The target is a phosphatidylethanolamine-binding protein from Bemisia tabaci.

Target sequence: MWKSQFCSRCLVAKFLFSFFLFMQTAHGLRPRNLTREERDSAILKFRIIPDIIKKLPEHHIHVEFLKEYIPMYGNRLEAHKLVHAPVKIRWPFSFRKYYTLIMIDPDVPSARNPKKRAHLQWLVVNIKANWVLIAQELAKYVRADPGEGTGFHRIVFFVFEQPNGIMKFSETNYNNAKDSDCRFHFSVENFVRKYNLSDPHAVNFFITRWKLIPTTRAHLIQ

Starting minibinder sequence: DEDPAVRVLIRAVRRRWGPSRAARRLVRAMRRAFRRARRGDDDGDDDDGFDKGDLSEEEILELQKNRSAMSSEDAEEARRRRRRRR

Structure prediction before any mutation:
Amino acid sequence: MWKSQFCSRCLVAKFLFSFFLFMQTAHGLRPRNLTREERDSAILKFRIIPDIIKKLPEHHIHVEFLKEYIPMYGNRLEAHKLVHAPVKIRWPFSFRKYYTLIMIDPDVPSARNPKKRAHLQWLVVNIKANWVLIAQELAKYVRADPGEGTGFHRIVFFVFEQPNGIMKFSETNYNNAKDSDCRFHFSVENFVRKYNLSDPHAVNFFITRWKLIPTTRAHLIQ
Amino acid sequence: DEDPAVRVLIRAVRRRWGPSRAARRLVRAMRRAFRRARRGDDDGDDDDGFDKGDLSEEEILELQKNRSAMSSEDAEEARRRRRRRR
């Protein structure tokens, strides 16, 4: 039996790590666009399939946070810089259709032990065109906030096409400040089934982990 | 001549954000997108709508501060008007 230094898993890991670093450092503020094959490969590699969805999506979601932090299929972003909801978010749409946007962290409390999978970060429904800003927000945006020592968390955006135009949604408690647990155990698959949403229309994701954060009070406390 | 559902959404924008410059630019972008769709263009080119210089980051943040212009009542009205046509 060959030693691990020649096994295909070692070669794949080195390739994936090098590709990831290249994406992070290749060009200033904006990652390069990926081909369909690269996007599909990342979805499988990071186990978005089968952990959360069962089918590859047709399209890409362009997501851009303030200061050009842009998710690109598994790149590393620093969660503490992503305080506000994306300032740009778009996907290929038909003007005659309505869409549902879901943002989750499936790796709660961690990817290795996801007993509370998934945490709902943002839920917007009845979206006409790409007009997310004015659509019905069932769950307000909360930034990714991975716990110390929990490793990397995947932060995943999904868009689904709604089957019946504007629809009624029964979820009313996600913004209750007195019940922070209501956003855990969210199931994309169950939500899709409940409302008969399409197969995934579009996907994007990034990874992030806890980081010691300097604050304005940090230099005052010293 | 405007789609009744789009008219409801424009009213909701104006009700939520008033006469701010960001809201006026948002309404203009919405009307442009509707006119493009009416002419049979798909979703337009990639540079249209909210993303092509219509709103600055500061304007987007201001709108996000009071986000969710569509209520359940507005969604039901848009649904009712779409179903009854015009």

All structures and effects on binding described here are computed predictions rather than measurements.

Step 1 is A5E/F34D, and the binder is predicted to hold more tightly than the starting one. In the first helix, A5 only grazes the target's Y98, whereas glutamate reaches far enough to hydrogen-bond with that tyrosine and form a salt bridge with the target's K128. In the second helix, aspartate gives up most of the packing that F34 had against the target's F95. The new polar contacts are the likelier source of the gain, though the swaps are not tested apart. This becomes the working design.

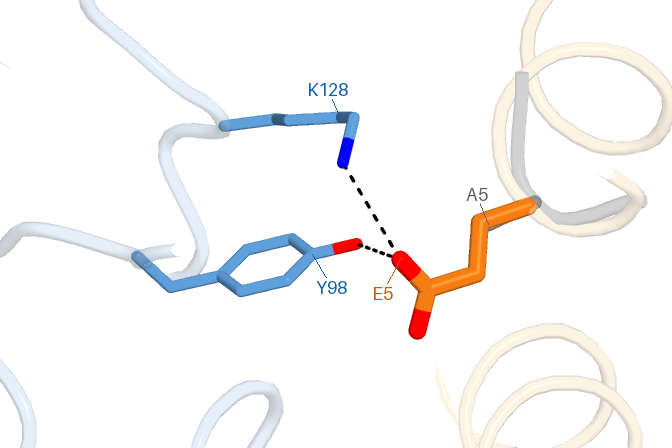
A5E beside target residues Y98 and K128, with the old side chain gray, the new one orange and the target's residues blue. Here and below, any dashes link polar atoms that lie close in one sampled model; the text goes by what most predictions agree on, which may be fewer bonds.

Step 2, D45E/A69Q/A75M, gives a modelled interface about as good as the working design's. In the long loop after the second helix, residue 45 moves from the target's P92 to F93. Q69, in the loop after the third helix, exchanges packing on the target's I134 for a hydrogen bond to the E137 backbone. M75, in the fourth helix, reaches the target's N126 and A135. Binder D42 meanwhile loses its contacts with the target's F95 and R96, so gains and losses may cancel. The swaps are not kept.

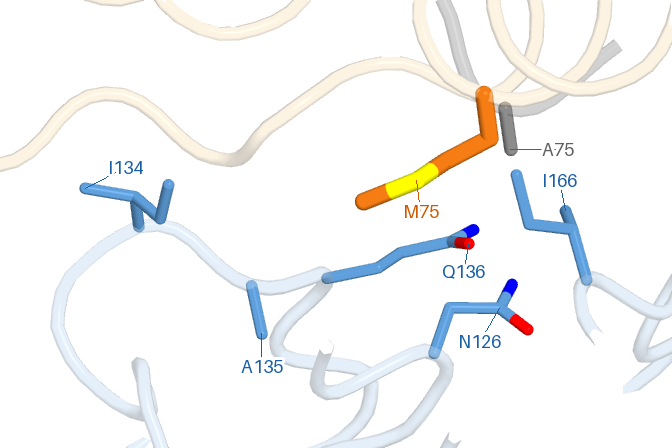
A75M with target residues N126, I134, A135, Q136 and I166.

In step 3, the calculations indicate that M30L/L61R/R67W strongly disfavors the complex. L30, in the second helix, covers the target's W131 and I134 as methionine did. In the third helix, L61 lies against the target's L66, H84 and V87, while arginine engages only H84. Just past that helix, tryptophan at 67 adds packing on the target's W122 but forfeits the arginine's salt bridge to E137 and hydrogen bond to the V132 backbone. Putting a charge on a largely hydrophobic patch and removing one from a polar site could both be costly. The working design stands.

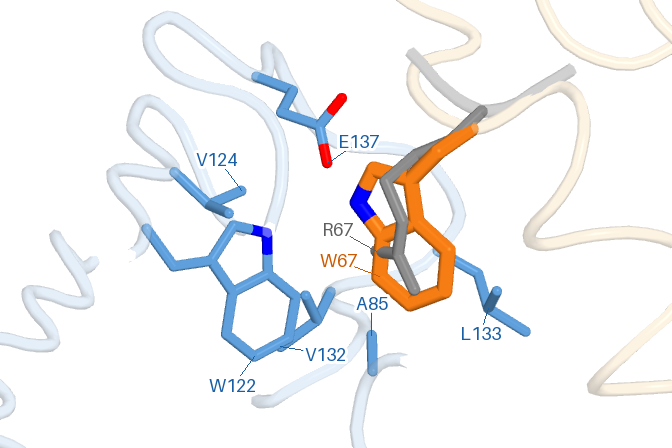
R67W among target residues A85, W122, V124, V132, L133 and E137.

Step 4 brings D45E/S68A, and the predicted hold is neither tighter nor looser. Both are loop positions. This time E45 only skims the target's W91, P92 and F93, where aspartate rested on P92, and residue 68 hardly reaches the target's I134 as either serine or alanine. Such mild changes at marginal contacts seem to matter little, and neither is retained.

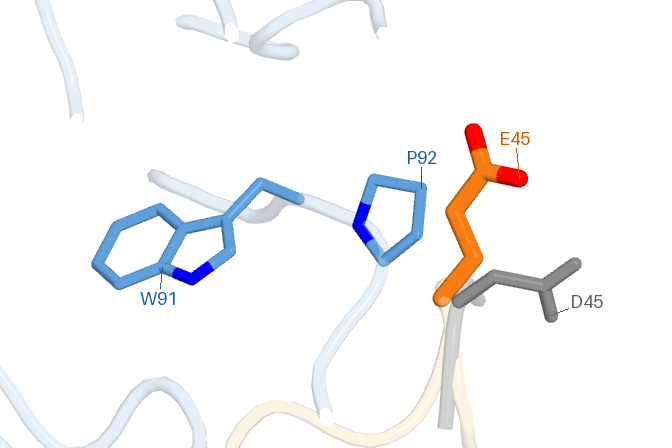
D45E near target residues W91 and P92.

Step 5 changes the long loop with D47L/D48E, and no real change in binding is expected. Both aspartates are only loosely in touch with the target. L47 makes a hydrogen bond to the target's R90, but through its own backbone, which needs no leucine side chain. E48 finds no lasting partner. The working design stays as it is.

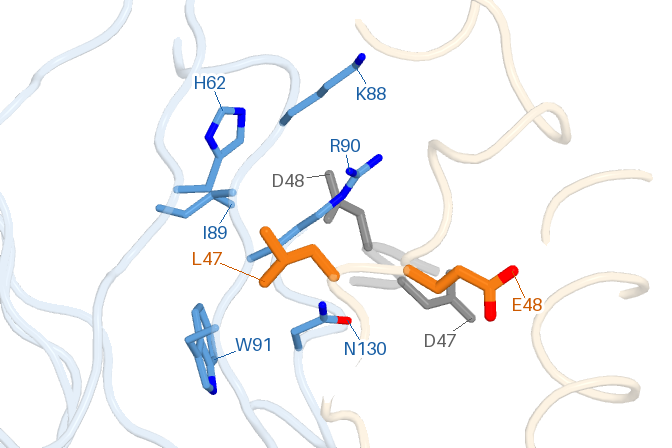
D47L and D48E with target residues H62, K88, I89, R90, W91 and N130.

With D47N/M70W in step 6, the binder is again likely to be on par with the working design. N47 remains at the fringe of the target's R90, so the charge at this loop position appears dispensable. M70, in the later loop, lies against the target's N126, A135 and Q136 and shares a backbone hydrogen bond with I134. The bulkier tryptophan keeps only A135, and the contacts do not explain why that costs so little. Both swaps are dropped.

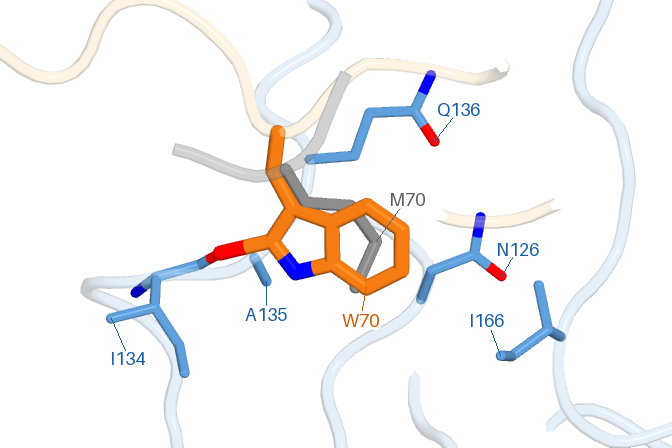
M70W beside target residues N126, I134, A135, Q136 and I166.

Step 7, G44K/R67Q, leaves the modelled interface about equal to the working design's. Lysine at 44, in the long loop, loses the glycine's backbone hydrogen bond with the target's F93. Glutamine at 67 gives up the salt bridge to the target's E137 and the bond to V132. A new salt bridge from binder D3 to the target's K128 may compensate in part. Evidently R67 is not indispensable, so its loss alone is unlikely to explain step 3. Neither swap is carried forward.

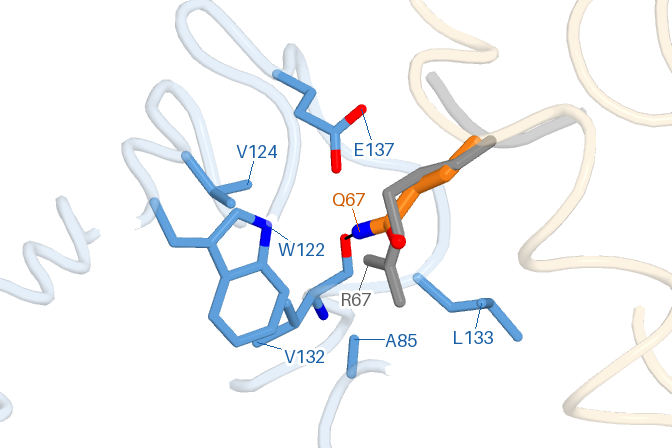
R67Q among target residues A85, W122, V124, V132, L133 and E137.

For step 8, the calculations indicate that A69S/A75L favors the complex. In its loop, A69 rests on the target's I134, while serine lies against Q136 and donates a hydrogen bond to the E137 backbone. In the fourth helix, leucine packs against the target's N126, Q136 and I166, which alanine scarcely reached. Glutamine and methionine also added contacts here in step 2, without benefit, so the particular fit probably matters more than added bulk. The pair joins the working design.

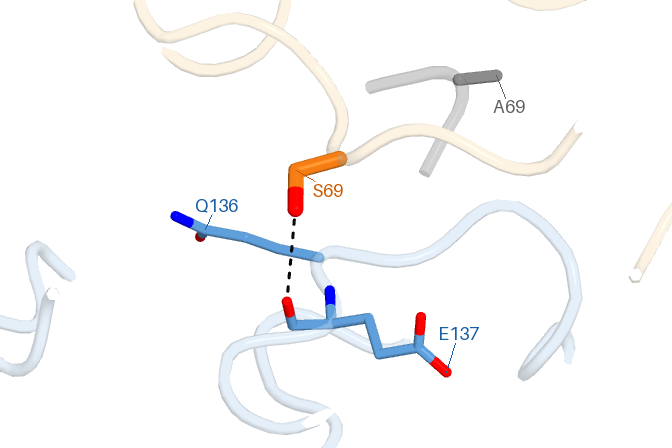
A69S with target residues Q136 and E137, the old binder laid onto the new pose.

Step 9 makes D46E/A78L/R82E, and the predicted hold tightens. The backbone of E46, in the long loop, hydrogen-bonds to the target's R90. In the fourth helix, L78 reaches the target's I166, a natural hydrophobic partner that alanine fell short of. E82 loses the arginine's bond to the target's R96 backbone but keeps Y98 and adds I166. An acid may also sit more comfortably beside the target's basic R96 and K97. Binder S69 loses its bond to E137, and no single swap can be credited. All three enter the working design.

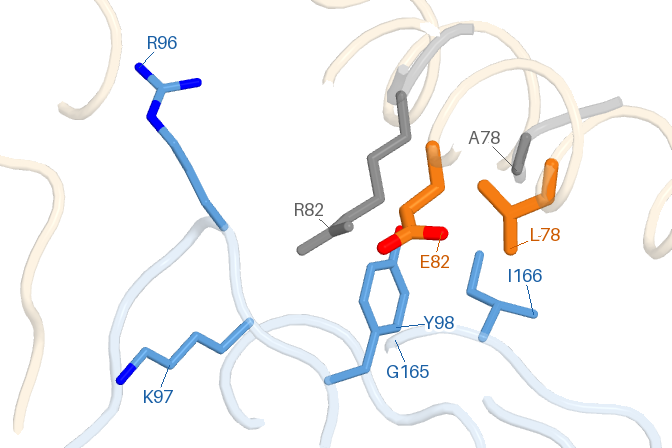
R82E and A78L with target residues R96, K97, Y98, G165 and I166.

Step 10 introduces K52L/M70L, and the expected outcome is a decline in binding. In the long loop, K52 only brushes the target's R90, and leucine does no more with L133. M70 by now has little contact, and L70 settles on the target's I134 and A135. However, binder L9 and R16 both lose I134, which suggests that the new leucine displaces useful contacts from the first helix. The swaps are discarded.

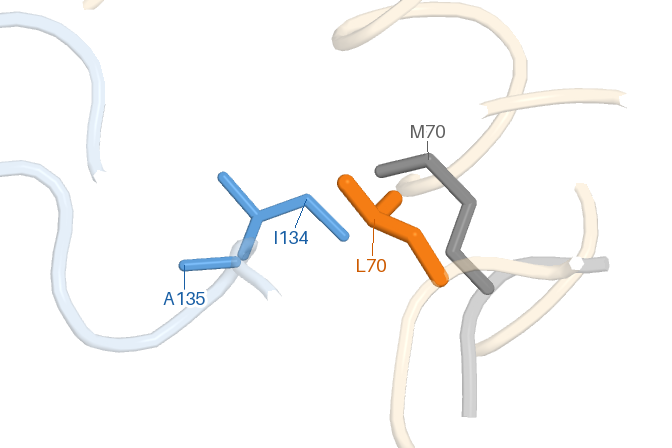
M70L next to target residues I134 and A135.

After K52L/S68T in step 11, the binder is likely looser than the working design. L52 merely grazes the target's V87, and loop residue 68 has no steady partner as serine or threonine. Nearby, binder D48 loses its backbone bond to the target's N130, and binder D51 comes off K88. K52L is common to this decline and the previous one, so lysine may help shape this acidic loop, although the swap is never isolated. The working design is unchanged.

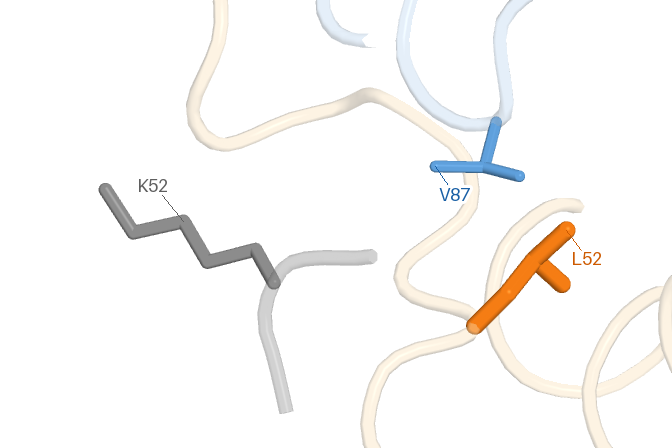
K52L near target residue V87, the old binder laid onto the new pose.

Step 12, Q64V/R67L, gives a far worse modelled interface. Q64, in the third helix, hydrogen-bonds to the backbone of the target's P86, which a valine side chain cannot do. R67 now bonds to the target's backbone at V132, L133 and A135 as well as pairing with E137, and leucine preserves only the packing. Both hydrophobic replacements at 67 thus accompany large losses, while glutamine was tolerated. The site probably prefers a polar side chain, though the companion swaps may share the blame. Neither change is kept.

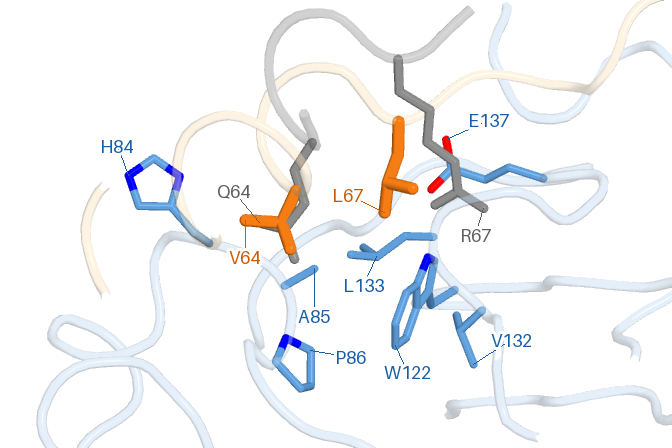
R67L and Q64V with target residues H84, A85, P86, W122, V132, L133 and E137.

In step 13, the calculations indicate that R79I/R86P disfavors the complex. Isoleucine at 79 looks reasonable, since it keeps the fourth helix against the target's I166 and K168, adds M167 and removes a positive charge close to K168. But proline at the binder's C-terminus loses the hydrogen bond from R86 to the target's N164 backbone, and neighboring R85 loses its bond to the target's R96 backbone. A loosened tail may outweigh any relief of repulsion, and both arginines stay.

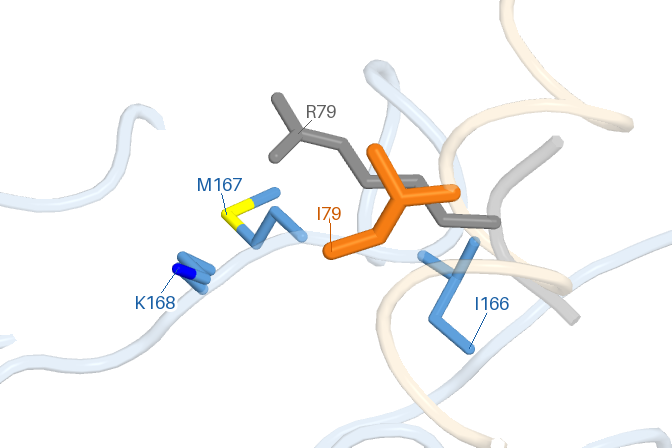
R79I against target residues I166, M167 and K168.

Step 14 applies E5A/A33Q, and the predicted hold loosens. Returning to alanine at 5 removes the hydrogen bond to the target's Y98 and the salt bridge to K128. In the second helix, Q33 keeps the alanine's packing on the target's W131, adds a hydrogen bond to it and reaches F95. A decline despite those additions supports the inference from step 1 that E5 is useful. The working design keeps E5 and A33.

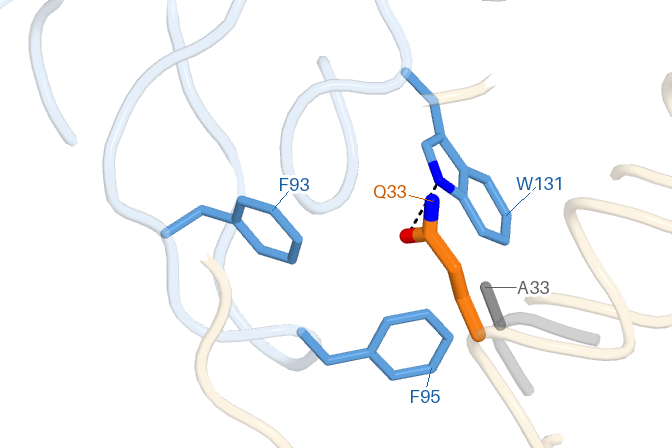
A33Q with target residues F93, F95 and W131.

Step 15 makes I60F/E76Q, with essentially no change in expected binding. In the third helix, phenylalanine keeps the isoleucine's contact with the target's V87 and extends to L133, so there seems to be room for a larger hydrophobic group but little reward. In the fourth helix, E76 hardly meets the target's K168, and glutamine has no stable contact. The swaps are not adopted.

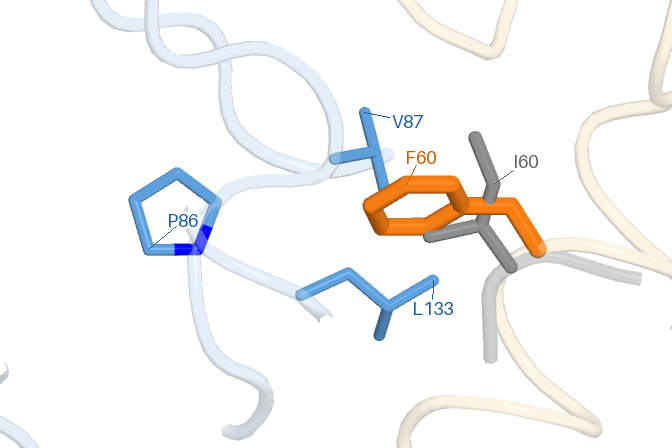
I60F beside target residues P86, V87 and L133.

With L9K/L75N/E76H in step 16, the binder is likely far looser than the working design. K9, in the first helix, still lies against the target's K128, W131 and I134, but it brings a positive charge next to a lysine and two hydrophobic side chains. Binder R16 and L26 also lose I134. In the fourth helix, N75 loses the leucine's contact with the target's Q136, and H76 has no partner. Since position 76 changed without apparent cost in step 15, the two lost leucines are the likelier causes. All three swaps are rejected.

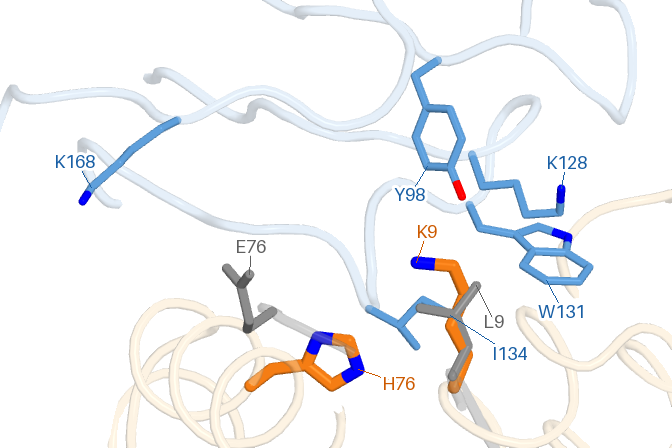
L9K and E76H with target residues Y98, K128, W131, I134 and K168.

The best design overall is the one from step 9, carrying A5E/F34D/D46E/A69S/A75L/A78L/R82E. It is predicted to bind far better than the starting design, and its interface is modelled with confidence.

Final sequence: DEDPEVRVLIRAVRRRWGPSRAARRLVRAMRRADRRARRGDDDGDEDDGFDKGDLSEEEILELQKNRSSMSSEDLEELRRRERRRR

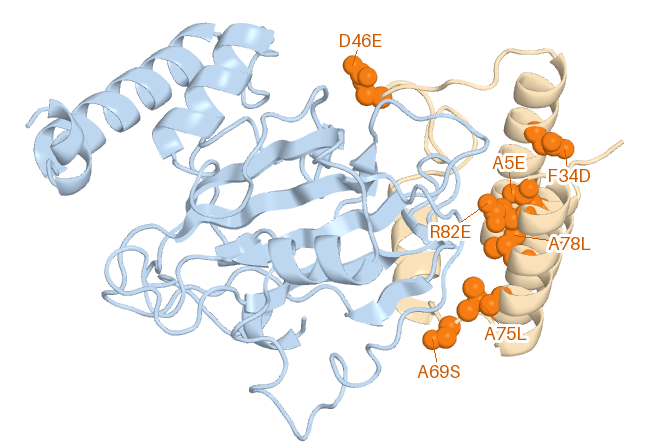
The whole final complex, with the target pale blue, the binder pale orange and side chains that differ from the start as orange spheres.

The predictions favor a binder that covers the target's W131, L133 and I134 with hydrophobic side chains, supplied here by L9, V13, W17, L26, M30, F50 and L63. Binder positions 60 and 61 suit hydrophobic residues against the target's V87 and L66, and leucines at 75 and 78 suit its Q136 and I166. These preferences are inferences, since the swaps always came in groups.

Around that packing, the predictions favor acids near the target's basic residues, with E5 at K128 and Y98, D3 and D42 at R96, and D51 at R90. They also favor hydrogen-bond donors facing exposed target backbone, namely the binder's R16, Q64, R67 and R86, with glutamine tolerated at 67. The changes to avoid are positive charges at binder positions 9 and 61, hydrophobic replacements at 52, 64 and 67, and proline at 86. Swaps at loosely engaged positions such as 45, 47, 68 and 76 bring no predicted gain.